Side-chain changes in a minibinder against an Xcc1710-like domain

The target was an Xcc1710-like domain-containing protein from Pseudomonadota.

Target sequence: MKLHLTQAAGNQLITGHAPEWVEVNAQRYHGSLLVLPNLLVTDWQVADFDALTVADFERIAELAPEVVLLGTGDKHRFIHPRLTTSLTARGIPVECMTTAAACRTYNILMAEDRHVAAALLVNPAAS

Starting sequence of the 64-residue minibinder: SEARRILEAALRRFPSVRKRSLESAPGQVRLIAGMERFYDENGIEKEDRTFALITREVMRRLRQ

Predicted complex (target, then binder):
């Protein structure tokens, strides 16, 4: 299950975003990722919103966040409830928003010392 | 903290929202969503101001 997890001492801060990338602690990531205050997951390997599976959300559930922010890309999309059952059954809400909104919301919650998980989808890079 | 000030200002603008919204992560998410909707409806740019303020505060906390 674990491949390449980046464990950081201190807080993961989203320092920038664009349609094709998210910058965490001044480093750009061009694929989908999970951002938590003390864990960065760069191998979440979700190609786009339509490729999301039950297993993708089960991986997030194992991290036991207080809330999941699902950044759906440039447009707000609604996730089918059957995909997020592993989270909602544990009382962990999933809040869908654009990736830009998720980045802003994540930083506010992290500054409030919340155990938040941002599951962020980005557009494919041109090269 | 800038994050707390932002959340408290949002709470004042939405008096029907319960003060307990500050006590949970989901409550804070809903409050922020309301704040962002208010900014959108009133043509207020939110991207650089809110993001920059919070980023600056967190960087200050992490310094040294």
């Amino acid at each position: 299950m674990k491949l390449h997890l980046t464990q950081a001492a201190g807080n993961q801060l989203i320092t920038g975003h664009a349609p094709e990338w998210v910058e965490v602690n001044a480093q750009r990531y061009h694929g989908s990722l999970l951002v938590l205050p003390n864990l960065l997951v760069t191998d979440w390997q979700v190609a786009d919103f339509d490729a999301l599976t039950v297993a993708d959300f089960e991986r997030i559930a194992e991290l036991a966040p207080e809330v999941v922010l699902l950044g759906t890309g440039d447009k707000h999309r609604f996730i089918h409830p059957r995909l997020t059952t592993s989270l909602t059954a544990r009382g962990i809400p999933v809040e869908c928003m654009t990736t830009a909104a998720a980045c802003r919301t994540y930083n506010i919650l992290m500054a409030e010392d919340r155990h938040v998980a941002a599951a962020l989808l980005v557009n494919p890079a041109a090269s | 903290s800038e994050a707390r000030r932002i959340l408290e200002a949002a709470l004042r603008r939405f008096p029907s929202v319960r003060k307990r919204s500050l006590e949970s992560a989901p409550g804070q998410v809903r409050l922020i969503a309301g704040m962002e909707r208010f900014y959108d409806e009133n043509g207020i740019e939110k991207e650089d101001r809110t993001f920059a303020l919070i980023t600056r505060e967190v960087m200050r906390r992490l310094r040294q």

All structures and outcomes were computed, so each verdict rested on a prediction and none on a laboratory measurement.

The first step made the change L22I in helix 2 of the binder, where L22 formed a backbone hydrogen bond to target R114. Built from the starting design, which served as the baseline, the variant was predicted to be by far the weaker binder. It could not be placed reliably on the target. Isoleucine branches close to the backbone and may have suited this helix less well than leucine.

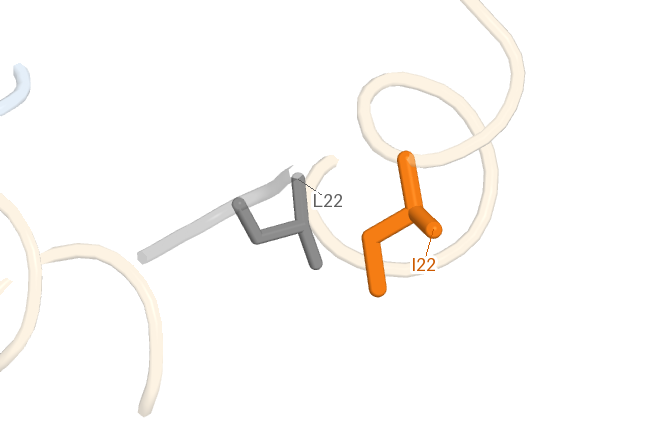
L22I is overlaid on the baseline pose, with the old side chain gray and the new one orange; target residues, blue in the close-ups, lie too far away to be drawn here. In every panel, a dashed line is a polar contact in that particular model; some don't hold up in repeat predictions, and the text doesn't count them.

The second step introduced K46L in a binder loop, where the lysine lay against target R104 and brought like charges together. Relative to the baseline, it greatly strengthened the predicted association and was carried forward. L46 made no lasting contact, and the binder shifted. Its E23 gained a backbone hydrogen bond to target R114, and its D48 hydrogen-bonded to target H17 and rested against R104. Binder R4 lost its hydrogen bond and salt bridge to target E112, and binder L7 left target I108. Relief of repulsion, the new pose, or both may have produced the gain.

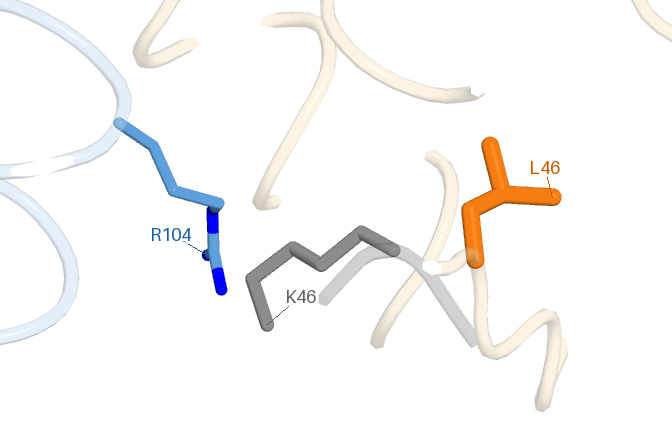
K46L is shown with target R104.

The third step combined A25P, the reversion L46K, and R49A. Binder A25, in helix 3, lay against target E66, V67 and R114, while L46 and the helix 4 residue R49 had no regular partner. The combination was expected to improve binding and became the baseline. P25 kept the alanine's neighbors, A49 grazed target L5, and K46 again met target R104. Binder I32 gained contact with target L109, while binder L22 and Q28 lost hydrogen bonds to target R114 and E112, respectively. No single change could be credited, but the like-charge pairing was evidently tolerable in this setting.

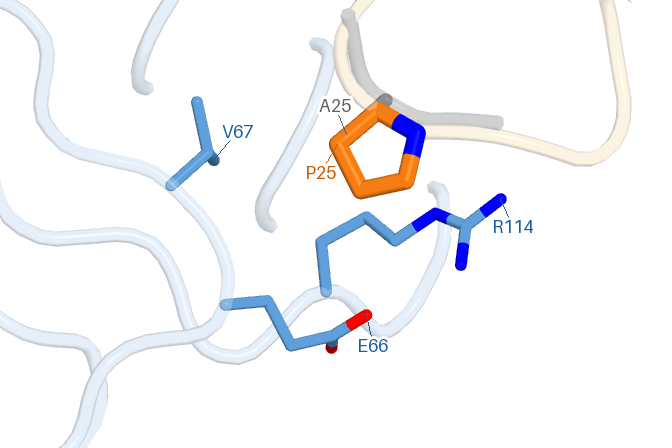
A25P is shown with target E66, V67 and R114.

The fourth step paired S24W with E36D. Binder S24, in a loop, only brushed target R114, whereas E36, in helix 3, touched target A101 and formed a salt bridge with R104. With these changes engineered in, the binder was modelled as a much looser partner, and both were discarded. No dependable pose emerged. The shorter aspartate may have fallen short of R104, or the tryptophan may have crowded the loop.

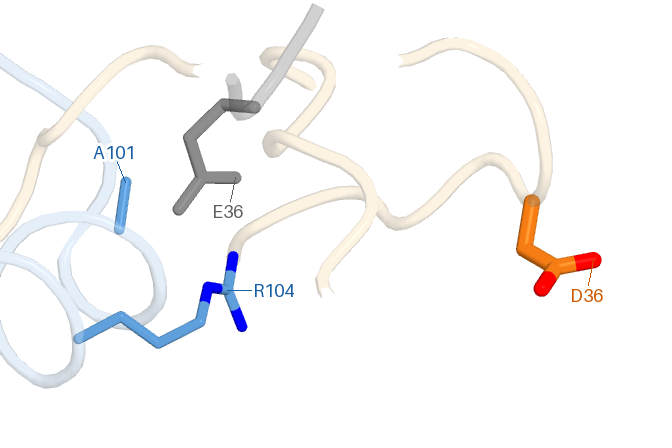
E36D is overlaid on the baseline pose beside target A101 and R104.

The fifth step placed F51M and A52M in helix 4. Binder F51 rested on target R104 and I108, and A52 on target L5 and I108. According to the model, the pair weakened the interface, so the baseline stood. M52 reached target R104, N107 and I108, but M51 kept only a glancing contact with R104. The added reach at position 52 probably did not make up for the loss of a broad aromatic face, although the changes were not tested apart.

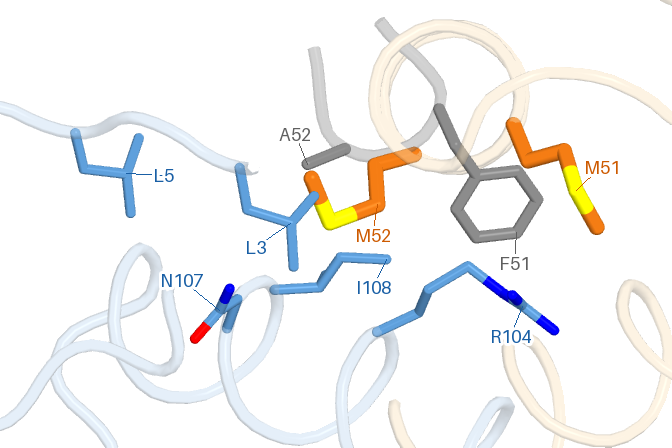
A52M and F51M are shown with target L3, L5, R104, N107 and I108.

The sixth step brought A49E and L53E into the same helix. Binder A49 grazed target L5, and L53 had no consistent contact. Built from the baseline, the variant was computed to be neither a stronger nor a weaker binder, and it was not retained. Neither glutamate found a stable partner, which suggested that these positions lay outside the working interface.

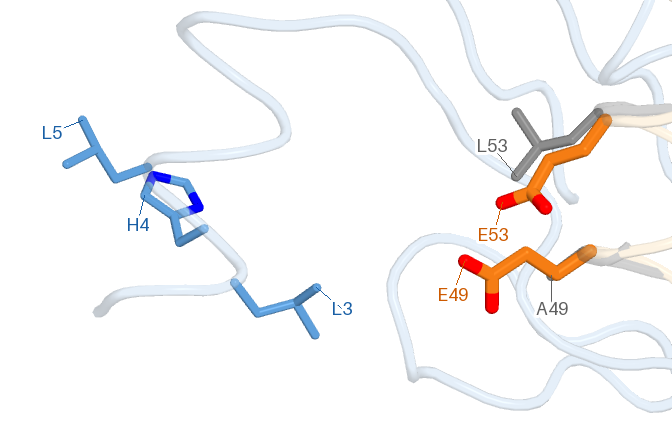
A49E and L53E are shown with target L3, H4 and L5.

The seventh step tested T50L, at a helix 4 position that made no sustained contact with the target. Relative to the baseline, it did not appreciably alter the predicted association and was left behind. The leucine also stayed clear of the target, so its extra hydrophobic surface presumably had nothing to bury itself against.

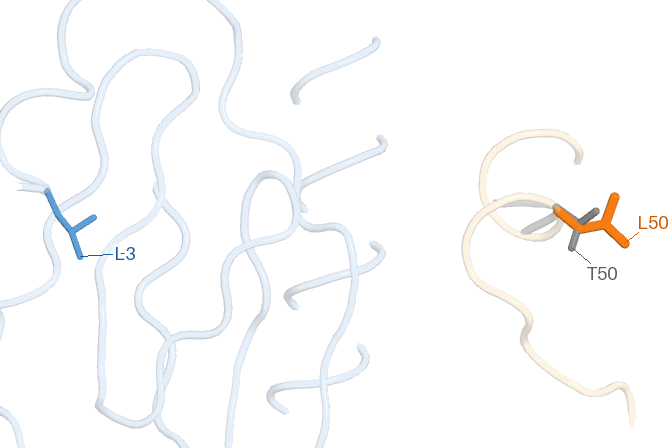
T50L is shown with target L3.

The eighth step combined P26V, L53V and R63P. Binder P26, in helix 3, sat against target P93. In helix 4, L53 was unengaged and R63 formed a salt bridge with target E112. The set was expected to weaken binding sharply and was dropped. The pose was too uncertain for contacts to be read. Proline at position 63 could not supply the salt bridge and, like valine at position 53, tends to destabilize helices, but a cost from P26V could not be excluded.

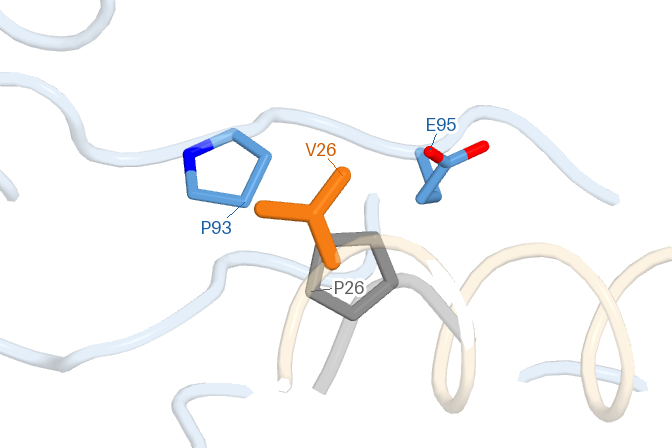
P26V is shown with target P93 and E95.

The ninth step paired P15S with P26R. Binder P15 lay in a loop without a regular target partner, and P26 touched target P93. Carrying these changes, the binder was predicted to be a tighter partner, and it became the baseline. R26 kept the contact with P93 and added a salt bridge to target E95, while binder Q28 regained its hydrogen bond to target E112. S15 remained unengaged. The new polar contacts offered a plausible reason, though removing either proline might also have let the backbone settle more favorably.

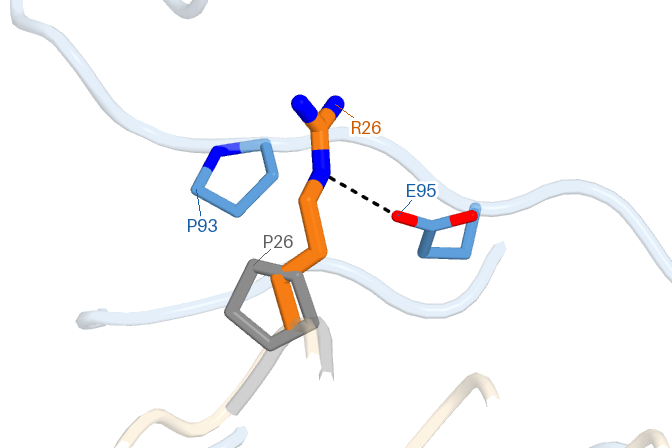
P26R is shown with target P93 and E95.

The tenth step made R56K in helix 4. The binder's arginine lay against target A111, hydrogen-bonded to its backbone and formed a salt bridge with target E112. The model indicated that the strength of the interface was left about intact, and the baseline kept R56. K56 merely skimmed target I108 and A111, with neither polar interaction. The contacts did not explain why that loss cost so little.

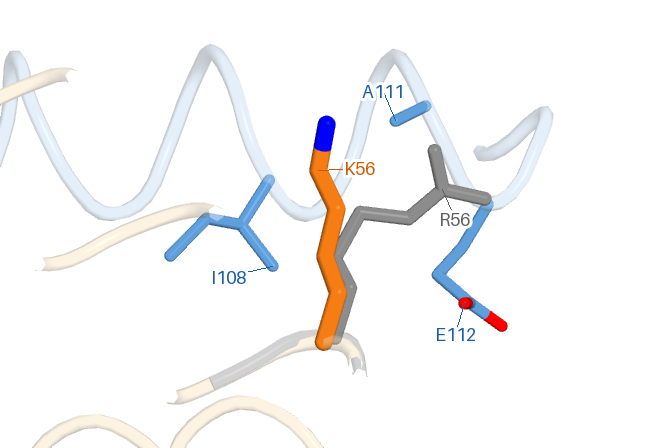
R56K is shown with target I108, A111 and E112.

The eleventh step combined L22F, K46Q and A52M. Binder L22 brushed target R114, K46 lay against the like-charged target R104, and A52 touched target I108. Made from the baseline, this variant was predicted to be much the weaker binder and was set aside. It had no trustworthy placement on the target. Since leucine had earlier been accepted at position 46, suspicion fell more on L22F and A52M, both at positions altered in earlier losses, but neither was isolated.

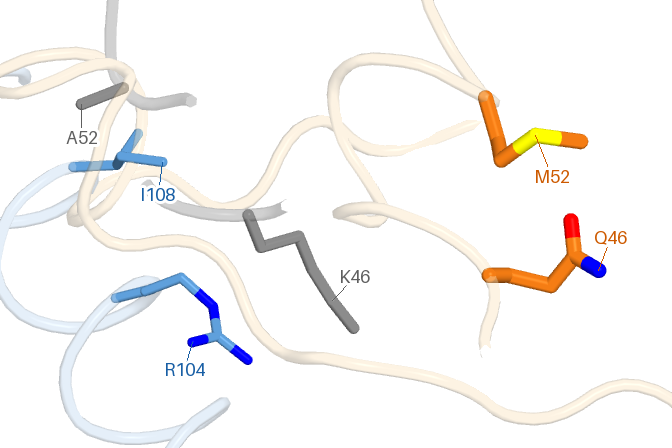
K46Q and A52M are overlaid on the baseline pose beside target R104 and I108.

The twelfth step was the reversion P25A, at the binder position lying against target E66, V67 and R114. It was expected to leave binding essentially as it was, and proline stayed in the baseline. Alanine touched the same residues, so either small side chain appeared to fit. This also cast doubt on A25P as the sole source of the gain in the third step.

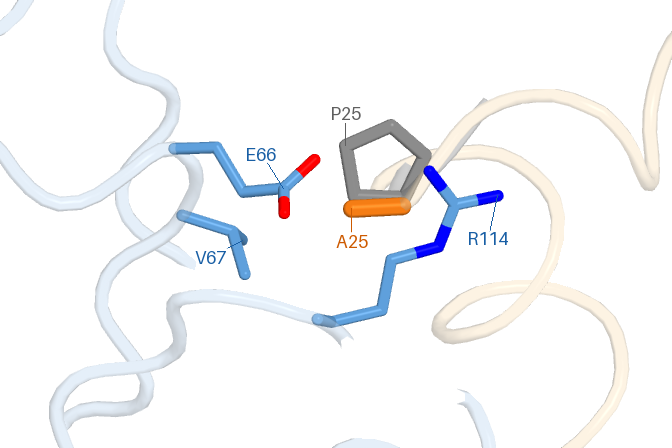
P25A is shown with target E66, V67 and R114.

The thirteenth step joined S24T, P25A and R26E. Binder S24 grazed target R114, P25 met target E66, V67 and R114, and R26 touched target P93 while pairing with E95. With all three engineered in, the binder was modelled as a practically unchanged partner, and the baseline was kept. T24 and A25 preserved the earlier contacts, and E26 still lay on P93, though now near the like charge of E95. Tolerance of this reversal suggested that the salt bridge was dispensable and that contact with P93 might matter more.

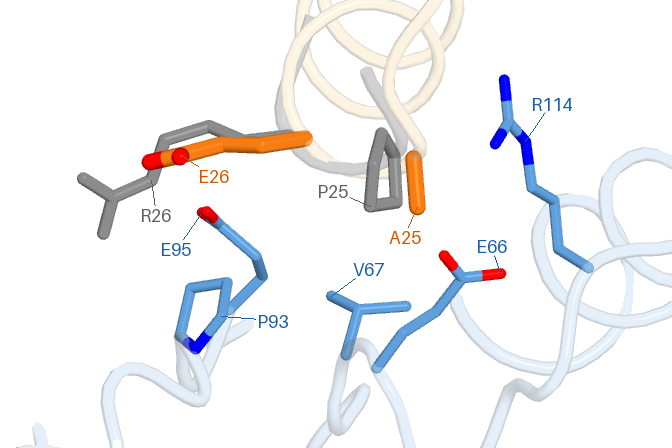
P25A and R26E are shown with target E66, V67, P93, E95 and R114.

The fourteenth step combined P25E, D48E and A52L. Binder P25 rested on target E66, V67 and R114. In helix 4, D48 hydrogen-bonded to target H17 and lay against R104 in a salt bridge, and A52 touched target I108. By the model's account, the changes weakened the interface, and they were not adopted. E25 kept V67 and R114 but put a negative charge beside E66. E48 preserved the aspartate's interactions and lay against H17 as well, while L52 reached target N107 and I108. Repulsion at E66 was a possible cause, as was extra bulk in helix 4.

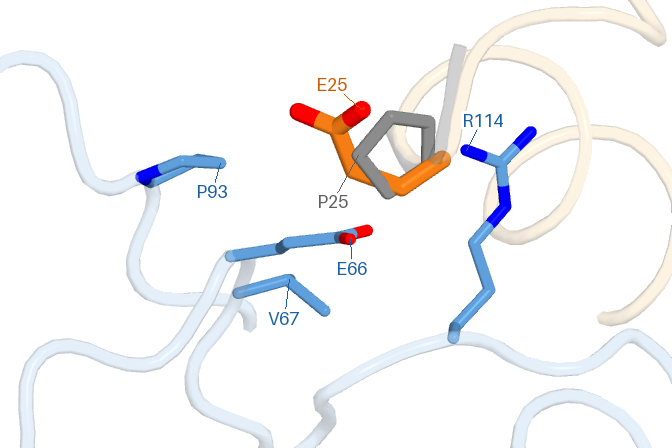
P25E is shown with target E66, V67, P93 and R114.

The fifteenth step paired V29W with R56I. Binder V29, in helix 3, touched target E95, and R56 engaged target A111 and E112. Relative to the baseline, the pair greatly weakened the computed association and was rejected. W29 reached target E95 and M97, but binder R26 lost contact with target P93. I56 only brushed target I108, A111 and E112. Because R56K had shed the same polar interactions at little cost, the tryptophan may have been the larger problem, perhaps by displacing helix 3, although isoleucine could have carried its own penalty.

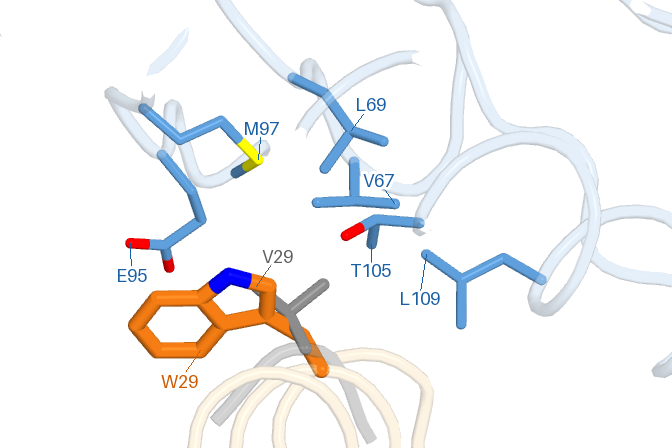
V29W is shown with target V67, L69, E95, M97, T105 and L109.

The sixteenth step combined R26K with D48V. Binder R26 touched target P93 and paired with E95, while D48 linked target H17 and R104. Built from the baseline, the variant was predicted to be a far weaker binder and was not kept. No reliable arrangement of the complex was found. Lysine conserved the charge at a position that had tolerated even glutamate, so D48V seemed the likelier cause, as a valine side chain could form neither the hydrogen bond nor the salt bridge.

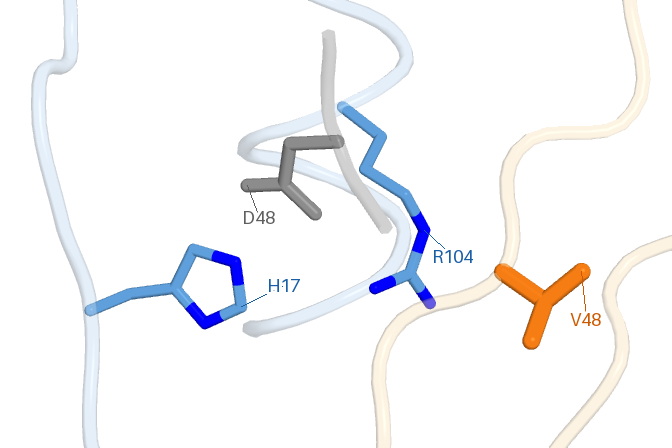
D48V is overlaid on the baseline pose beside target H17 and R104.

The best design overall came from the ninth step and differed from the start by P15S, A25P, P26R and R49A. Its interface was modelled with confidence, and its predicted binding was far better than that of the starting design.

Final sequence: SEARRILEAALRRFSSVRKRSLESPRGQVRLIAGMERFYDENGIEKEDATFALITREVMRRLRQ

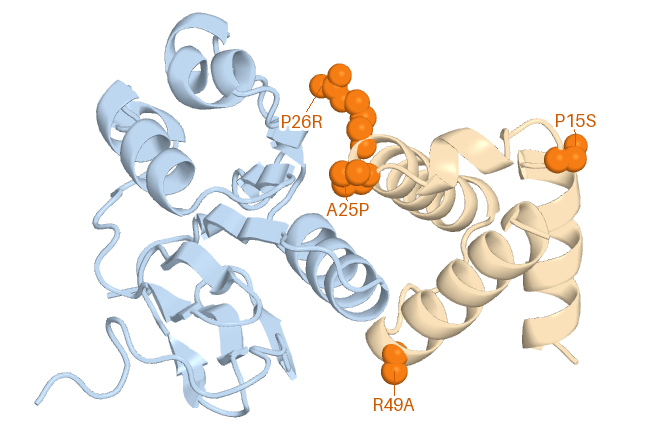
The whole final complex is shown with the target pale blue, the binder pale orange and the side chains that differ from the start as orange spheres.

Taken together, the predictions favored a binder that covered target I108 and L109 with helices 3 and 4 and surrounded them with polar contacts. Binder I32, F51, A52 and T55 gathered around I108, where an aromatic residue at position 51 and a small one at 52 appeared preferable. The acids E36 and D48 paired with target R104, and D48 also reached target H17. Binder Q28, R56, M59 and R63 engaged target E112, although lysine served about as well at position 56, while E23 and Q28 hydrogen-bonded to target R114. Position 25 accepted proline or alanine, and position 26 either arginine or glutamate against target P93. Polar or hydrophobic additions at positions 49, 50 and 53 brought no gain.

The predictions disfavored isoleucine at binder position 22. With less certainty, because the changes came in groups, they also argued against bulky residues at positions 22, 24, 29 and 52, an acid at position 25 beside target E66, a shorter acid at 36, a nonpolar residue at 48, and proline in helix 4.